The target is shikimate kinase.

Target sequence: MAPVCVLVGAPGSGKTTVGRALAELLGVEFRDTDLDIEATVGKPISEIFIDEGEAHFRTLERAAVATALATTAGVLALGGGAVLAEETRSALVGHTVVHLSVELPDAVRRVGLGAGRPLLAVNPRATLKYLLEQRRPHYAAVATATVVTDGRTPEQLAVEVAALLPS

Starting minibinder sequence: MSREEWRRMTDAEKVELLTELLRLAREARERGEPDREELQVLYELIEYVAFGPDGADFTPEAFALARAARRRA

Predicted starting complex, target first:
Amino acid sequence: MAPVCVLVGAPGSGKTTVGRALAELLGVEFRDTDLDIEATVGKPISEIFIDEGEAHFRTLERAAVATALATTAGVLALGGGAVLAEETRSALVGHTVVHLSVELPDAVRRVGLGAGRPLLAVNPRATLKYLLEQRRPHYAAVATATVVTDGRTPEQLAVEVAALLPS
Amino acid sequence: MSREEWRRMTDAEKVELLTELLRLAREARERGEPDREELQVLYELIEYVAFGPDGADFTPEAFALARAARRRA
Repeated sequence: MAPVCVLVGAPGSGKTTVGRALAELLGVEFRDTDLDIEATVGKPISEIFIDEGEAHFRTLERAAVATALATTAGVLALGGGAVLAEETRSALVGHTVVHLSVELPDAVRRVGLGAGRPLLAVNPRATLKYLLEQRRPHYAAVATATVVTDGRTPEQLAVEVAALLPS
Repeated sequence: MSREEWRRMTDAEKVELLTELLRLAREARERGEPDREELQVLYELIEYVAFGPDGADFTPEAFALARAARRRA
């Protein structure tokens, strides 16, 4: 059993919203490895980072991806950092993997760091842009196809992604 | 934020930033599914500020900063 479509992309690129719209369009289930991890551990990913550290989270992530690839028949979204692991990139070979590509996620605008906090002058846009640049080669390396998400609704994108899937 | 910029931040600056990010993440979770994309961005920023661009420096200091920020949030 294998996913009909695996979605990869930067945090906030639309993997969840487009993935749900695509699953609804296709009449299949939607799974998200970040949600699987949170359900398994019983706490939010931010708490896992604070309590256990990144290395432990990445171990959980690799396991969740391997399980999901083996057990999901529908649409599967991977966490934004999942493709950093070579094991995960190797496991994606042979799957239909769609990279949701965005120049700068709209979600970054909704992360409003208040102007009245002088120590919060750090620009989340610049930080996320740096992270996107570091990860882009990995998304490109695993992708069967890339869909640019800027300026389109989740429903429009779901239709475009559906047209890319093998019949 | 570059690796060099992150290393130049004081512990107090990191705790302040983490405190705000953790508060925003809690608020985003309480709003539900429409904010999953925002939450994904917040989790990534939290990880980056707490542990750096590579995540390789899991030191007692990094965990202490993250826990201090959680207590303030």

Binding is judged here from predicted interfaces, so structures and outcomes alike are computed rather than measured.

## Candidate 1: R3P

Arg3, in the binder's first helix, only grazes target Tyr130. The R3P substitution is predicted to enhance affinity, and the candidate becomes the incumbent, the design on which further substitutions are made and judged. Proline rests against Tyr130, probably because its compact nonpolar ring suits an aromatic surface.

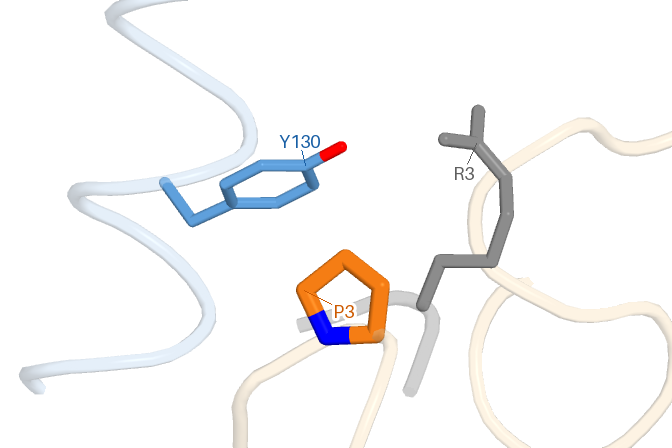
R3P beside target Tyr130, with the old side chain gray, the new one orange and target residues blue. Dashes in these pictures mark polar contacts in a single prediction; a bond that most other predictions lack is treated as absent in the text.

## Candidate 2: F63R

Phe63, in the binder's fourth helix, lies against target Asp51, Glu52 and Gly53. In mutant F63R, predicted binding is greatly diminished, and the incumbent stands. The complex cannot be modelled reliably, but aromatic packing may matter more here than charge complementarity.

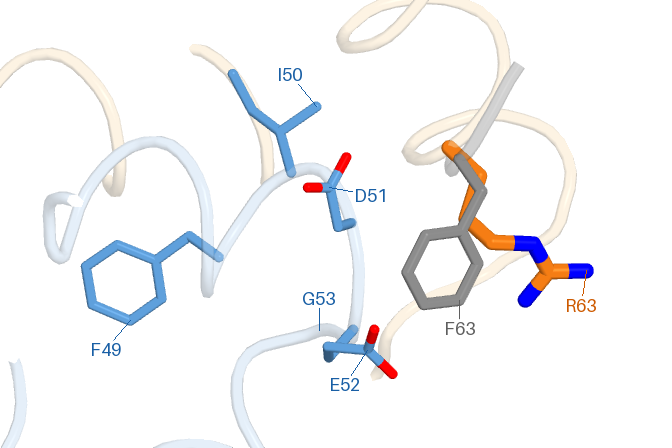
F63R with target Asp51, Glu52 and Gly53.

## Candidate 3: V41Y and F51T

In the binder's third helix, Val41 nestles among target Ala107, Val108, Val111 and Leu128, while Phe51 covers target Phe49, Gly53 and Glu54. The V41Y/F51T variant, modelled with the target, is seemingly a far weaker binder and is set aside. Its placement is uncertain. Tyrosine may crowd a small pocket, threonine may cover too little surface, or both.

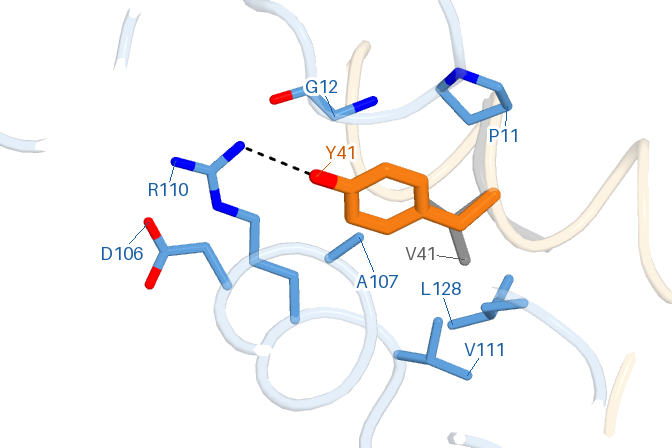
V41Y with target Ala107, Val111 and Leu128.

## Candidate 4: F58E and A66L

Binder loop residue Phe58 touches target Gly53, and Ala66, in the fourth helix, meets target Ile50. Together, F58E and A66L make predicted binding much stronger, and both are carried forward. Glu58 keeps the Gly53 contact and hydrogen-bonds to the backbone of target Ala55, while Leu66 offers Ile50 a larger nonpolar partner. Either could account for the gain.

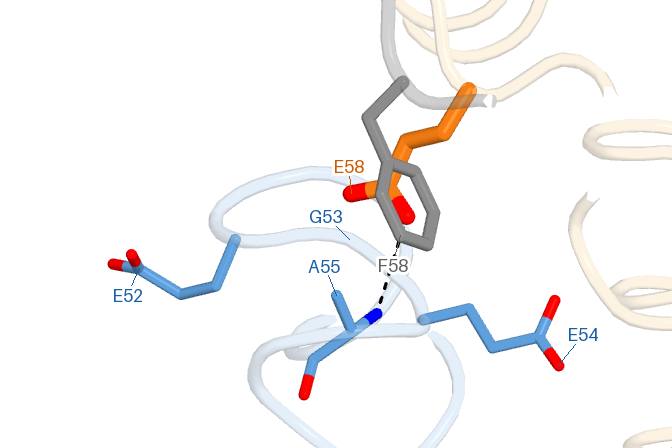
F58E with target Gly53, Glu54 and Ala55.

## Candidate 5: E44Q

Glu44, in the binder's third helix, touches target Pro11 and forms a salt bridge with target Arg135. The E44Q substitution reduces predicted affinity and is not kept. Glutamine hydrogen-bonds to Arg135 and reaches target Leu128 and Leu131, but these contacts apparently cannot replace the charge pairing.

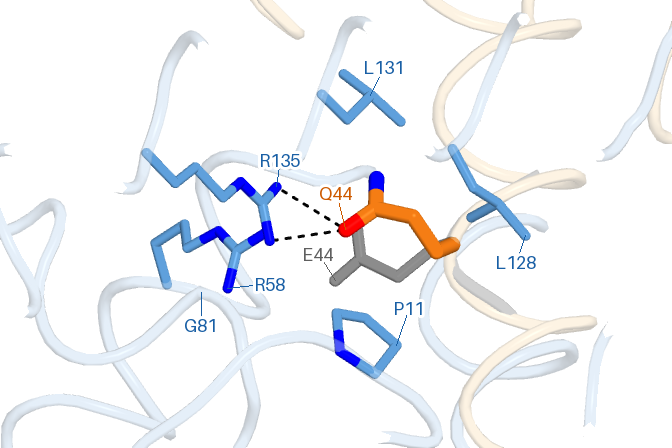
E44Q with target Pro11, Leu128, Leu131 and Arg135.

## Candidate 6: L22T and E47N

Leu22, in the binder's second helix, contacts target Ile50. Binder Glu47, in the third, lies against target Phe49 and Glu54 and pairs with target Arg58. Mutant L22T/E47N shows sharply diminished binding in the model and is discarded. Thr22 has no stable target contact, while Asn47 trades the salt bridge for a hydrogen bond to Glu54. Lost packing around Ile50 is a plausible cause, although neither substitution is isolated.

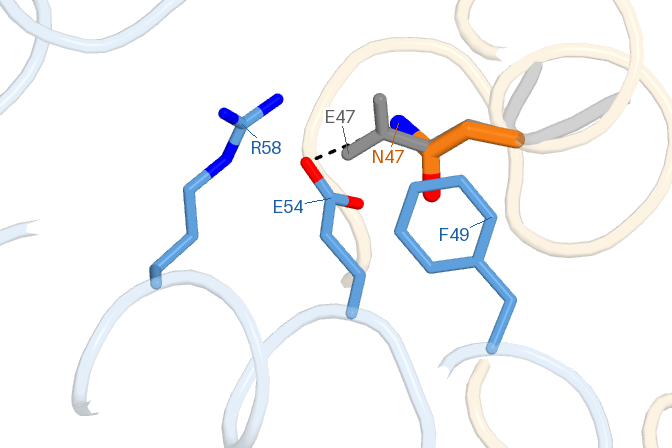
E47N with target Phe49, Glu54 and Arg58.

## Candidate 7: L17M

Leu17, in the binder's second helix, leans on target Leu120. The modelled L17M variant seems little different as a binder, so the incumbent remains. Methionine meets target Val122 instead, apparently an even exchange of nonpolar contacts.

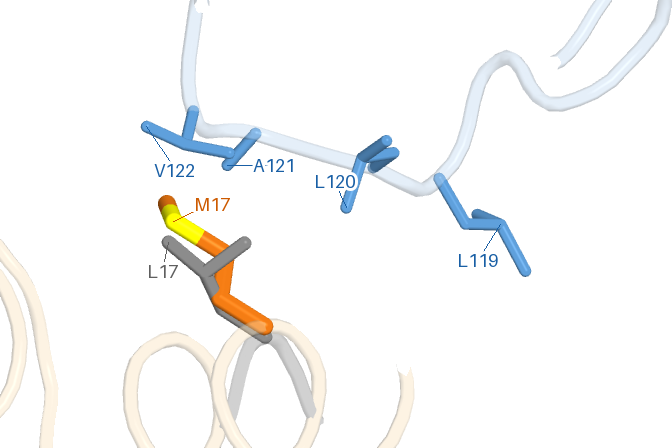
L17M with target Leu120 and Val122.

## Candidate 8: Y43I

Tyr43, in the binder's third helix, hydrogen-bonds to target Glu38 and rests on target Ile45 and Ser46. Y43I makes predicted binding weaker and is dropped. Isoleucine contacts target Ile45 and Phe49, but its side chain cannot donate a hydrogen bond, which probably explains the loss.

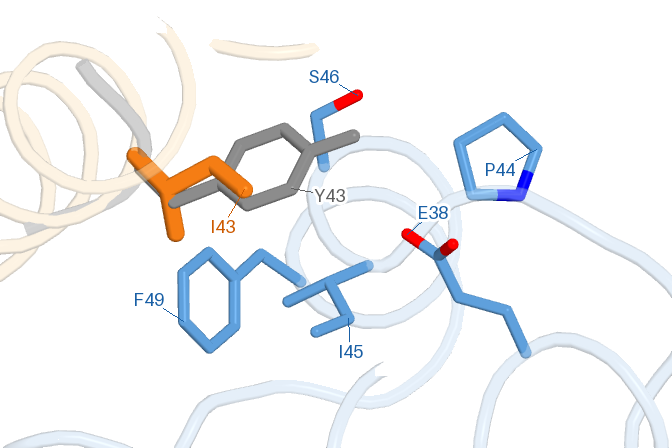
Y43I with target Glu38, Ile45, Ser46 and Phe49.

## Candidate 9: L45V

Leu45, in the binder's third helix, spans target Pro124, Thr127 and Leu128. The L45V substitution is predicted to reduce affinity greatly, so leucine stays. Valine reaches only Leu128, and binder Glu37, Glu38 and Gln40 also lose packing. The shorter, β-branched side chain may disturb how the whole helix sits.

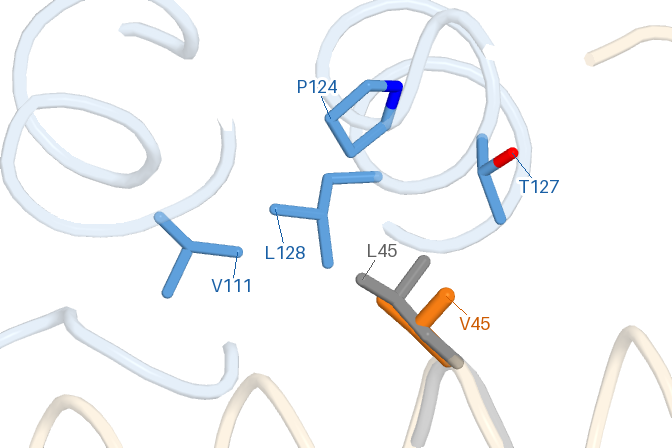
L45V with target Pro124, Thr127 and Leu128.

## Candidate 10: L17G

The incumbent's Leu17 contacts target Leu120. In mutant L17G, computed binding is enhanced, and this candidate becomes the incumbent. Glycine merely brushes target Pro118, Leu119 and Val122, but binder Met9 and Glu13 now reach target Ala121, and binder Met1 gains a backbone hydrogen bond with target Ala126. Removing the side chain may let this target loop settle closer, outweighing salt bridges lost elsewhere.

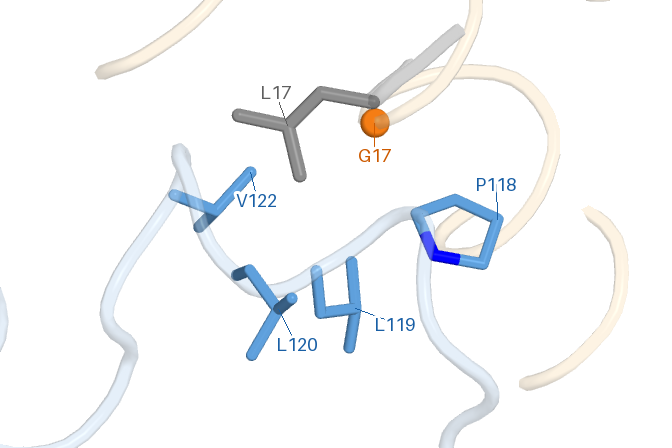
L17G with target Pro118, Leu119, Leu120 and Val122.

## Candidate 11: M1W and G55F

Binder Met1 touches target Val122 and hydrogen-bonds through its backbone to target Ala126 and Thr127, while binder loop residue Gly55 skims target Glu54. Modelled in complex, the M1W/G55F variant appears a much weaker binder and is not retained. Trp1 still meets Val122 and Phe55 reaches Thr127, but packing on target Ala121 and Pro118 is lost. Bulk at either position may displace the binder from that loop.

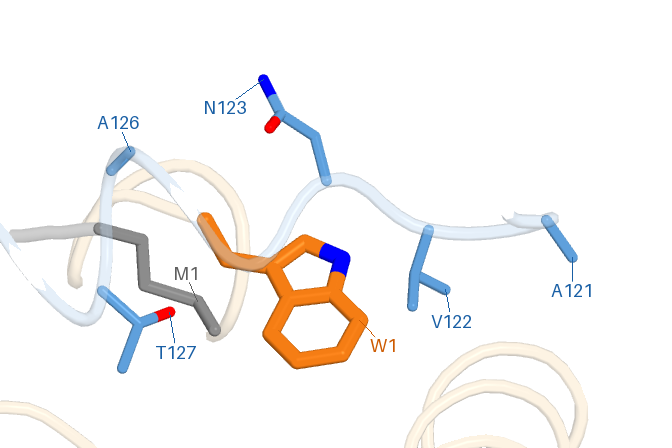
M1W with target Val122, Asn123, Ala126 and Thr127.

## Candidate 12: E47A and A68E

Binder Glu47 pairs with target Arg58 but sits near the like-charged target Glu54; Ala68, in the binder's fourth helix, makes no consistent contact. E47A and A68E leave predicted binding about the same, and neither is adopted. Ala47 still touches target Phe49 and Glu54, and binder Glu44 takes over Arg58. That exchange, with less repulsion, may offset the lost salt bridge.

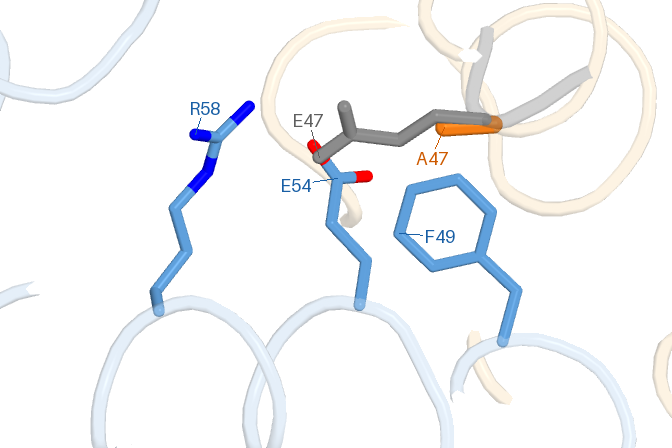
E47A with target Phe49, Glu54 and Arg58.

## Candidate 13: E37D

Glu37, early in the binder's third helix, hydrogen-bonds to the backbone of target Gly14, Thr16 and Thr17. The E37D substitution is essentially neutral for predicted affinity, and the incumbent stands. The shorter aspartate loses those bonds but keeps one to the Thr17 side chain, while binder Gln40 switches to target Lys15, perhaps compensating.

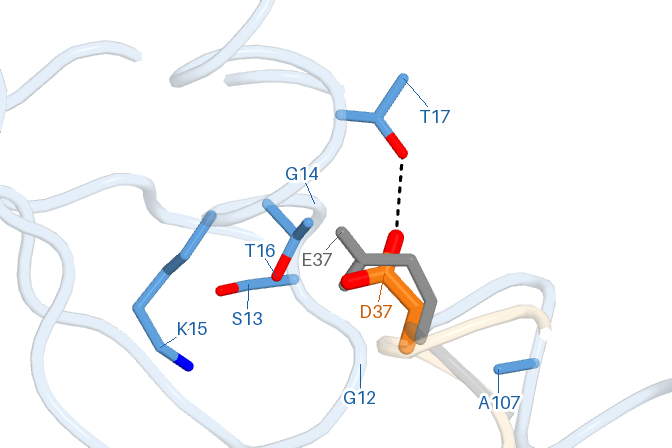
E37D with target Gly14, Lys15, Thr16 and Thr17.

## Candidate 14: E38V

On the same helix, binder Glu38 makes only glancing contact with target Ala107, Arg110 and Val111. In mutant E38V, modelled binding is preserved, leaving the incumbent in place. Valine sits against Ala107 and Arg110, but this extra packing seems to contribute little.

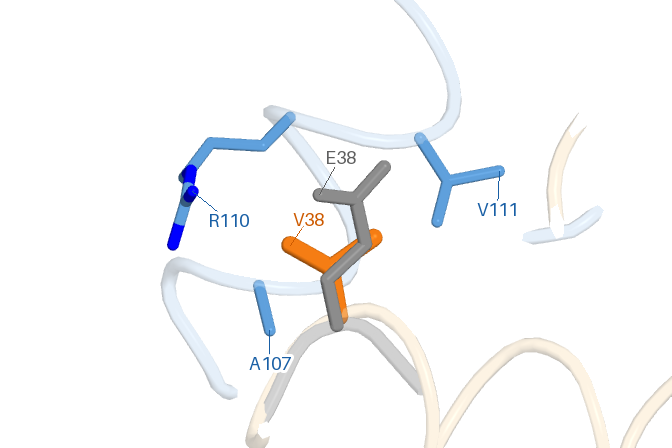
E38V with target Ala107, Arg110 and Val111.

## Candidate 15: Q40E

Gln40, in the binder's third helix, touches target Pro11 and hydrogen-bonds to target Thr16 and the Gly12 backbone. The modelled Q40E variant is seemingly no different as a binder and is not carried forward. Glutamate gains a salt bridge with target Lys15 and a bond to the target Gly80 backbone, possibly offset by repulsion from target Asp34.

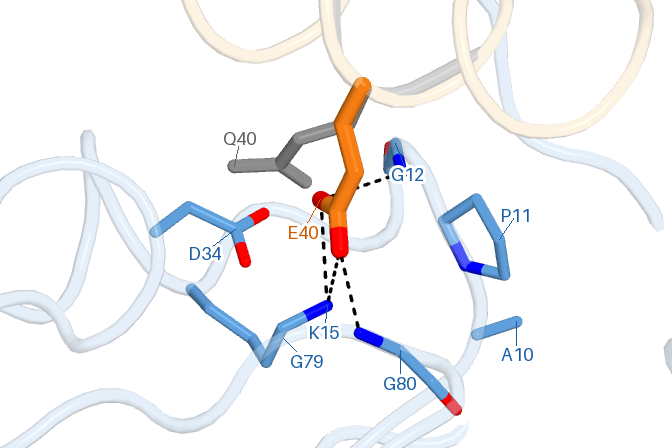
Q40E with target Gly12, Lys15, Asp34 and Gly80.

## Candidate 16: E13Q

Glu13, in the binder's second helix, rests on target Ala121. E13Q makes no appreciable difference to predicted binding, so glutamate stays. Glutamine keeps the same contact, suggesting that charge is unimportant here.

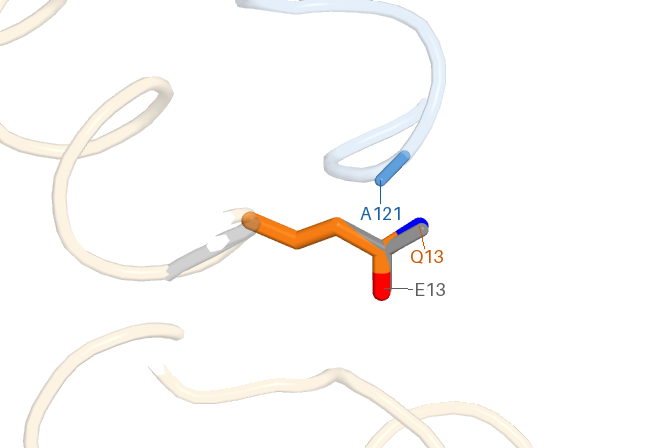
E13Q with target Ala121.

## Candidate 17: Y43F

Binder Tyr43 lies on target Ile45 and Ser46 and hydrogen-bonds to target Glu38. The Y43F substitution reduces computed affinity and is rejected. Phenylalanine keeps the packing but not the bond, and binder Arg29 loses its own bond to Ser46. Together with Y43I, this points to the hydroxyl as a useful feature.

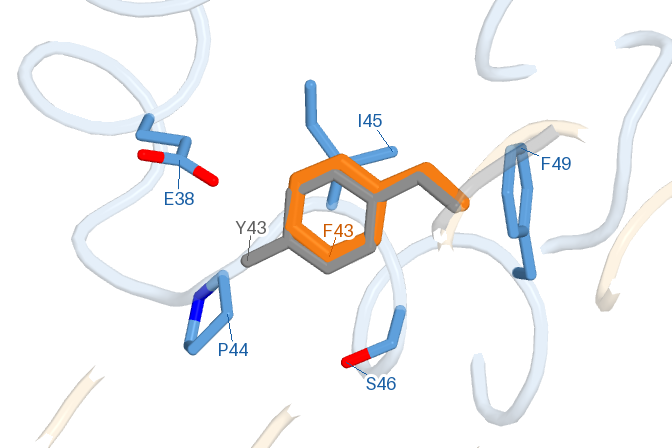
Y43F with target Glu38, Ile45 and Ser46.

## Candidate 18: R36E

Arg36, at the start of the binder's third helix, contacts target Thr16 and Leu35. Predicted binding is preserved in mutant R36E, and the incumbent remains. Glutamate leaves Leu35 but forms a salt bridge with target Arg20, suggesting that this site accommodates either charge.

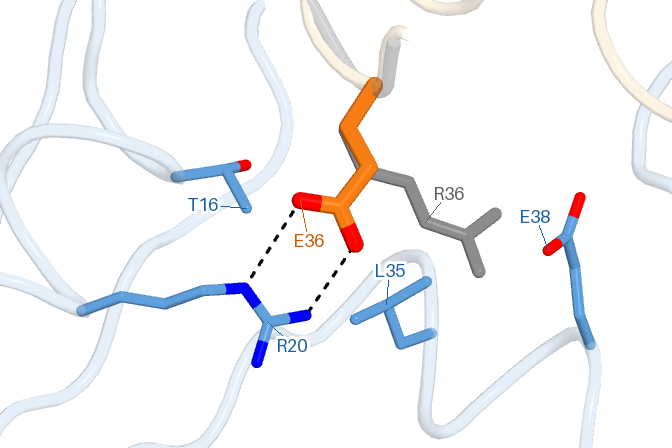
R36E with target Thr16, Arg20 and Leu35.

## Candidate 19: E37D and Q40E

Binder Glu37 and Gln40 both hydrogen-bond to the target segment from Gly12 to Thr17. The E37D/Q40E variant, modelled in complex, seems to bind about as well as the incumbent and does not replace it. Asp37 bonds to target Gly14 and Thr17, while Glu40 pairs with target Lys15 close to target Asp34. As in the single variants, gains and losses appear to balance.

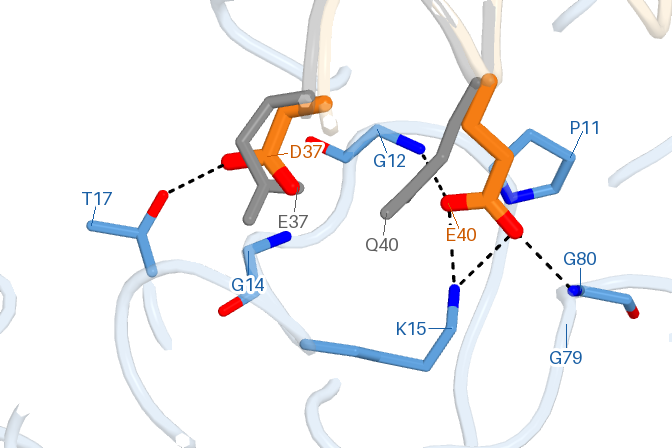
E37D and Q40E with target Gly12, Gly14, Lys15 and Thr17.

## What the predictions favor

The best design is candidate 10, which carries R3P, L17G, F58E and A66L and is predicted to bind far more strongly than the starting design.

Final sequence: MSPEEWRRMTDAEKVEGLTELLRLAREARERGEPDREELQVLYELIEYVAFGPDGADETPEAFALLRAARRRA

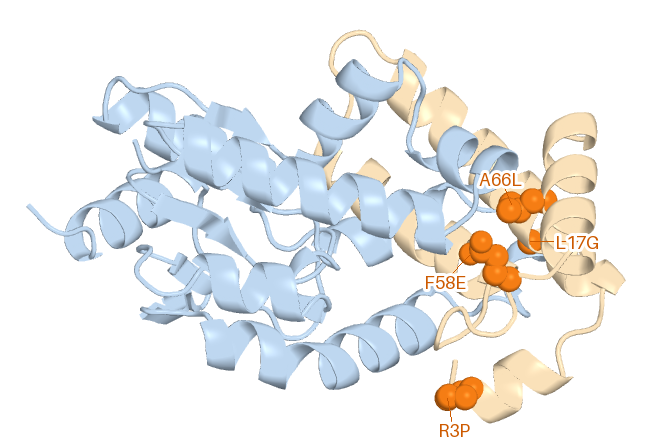
The final complex, with the target pale blue, the binder pale orange and side chains that differ from the start as orange spheres.

The binder's third helix carries much of the modelled interface. The predictions favor leucine at 45 against target Pro124 and Thr127, glutamate at 44 for target Arg135, and tyrosine at 43 for target Glu38. Less directly, they support a compact nonpolar residue at 41 and an aromatic one at 51.

Around target Ile50 to Ala55, they favor phenylalanine at binder position 63 and, on the evidence of paired substitutions, leucines at 22 and 66 and glutamate at 58. Near the binder's N-terminus, proline at 3 suits target Tyr130, and glycine at 17 appears to leave room for the target loop around Ala121.

Binder positions 13, 36, 37, 38 and 40 tolerate the alternatives tried, and 47 appears to accept alanine. The predictions argue against shortening Leu45, neutralizing Glu44, removing the Tyr43 hydroxyl or placing arginine at 63, and, more tentatively, against large aromatic residues at 1, 41 or 55.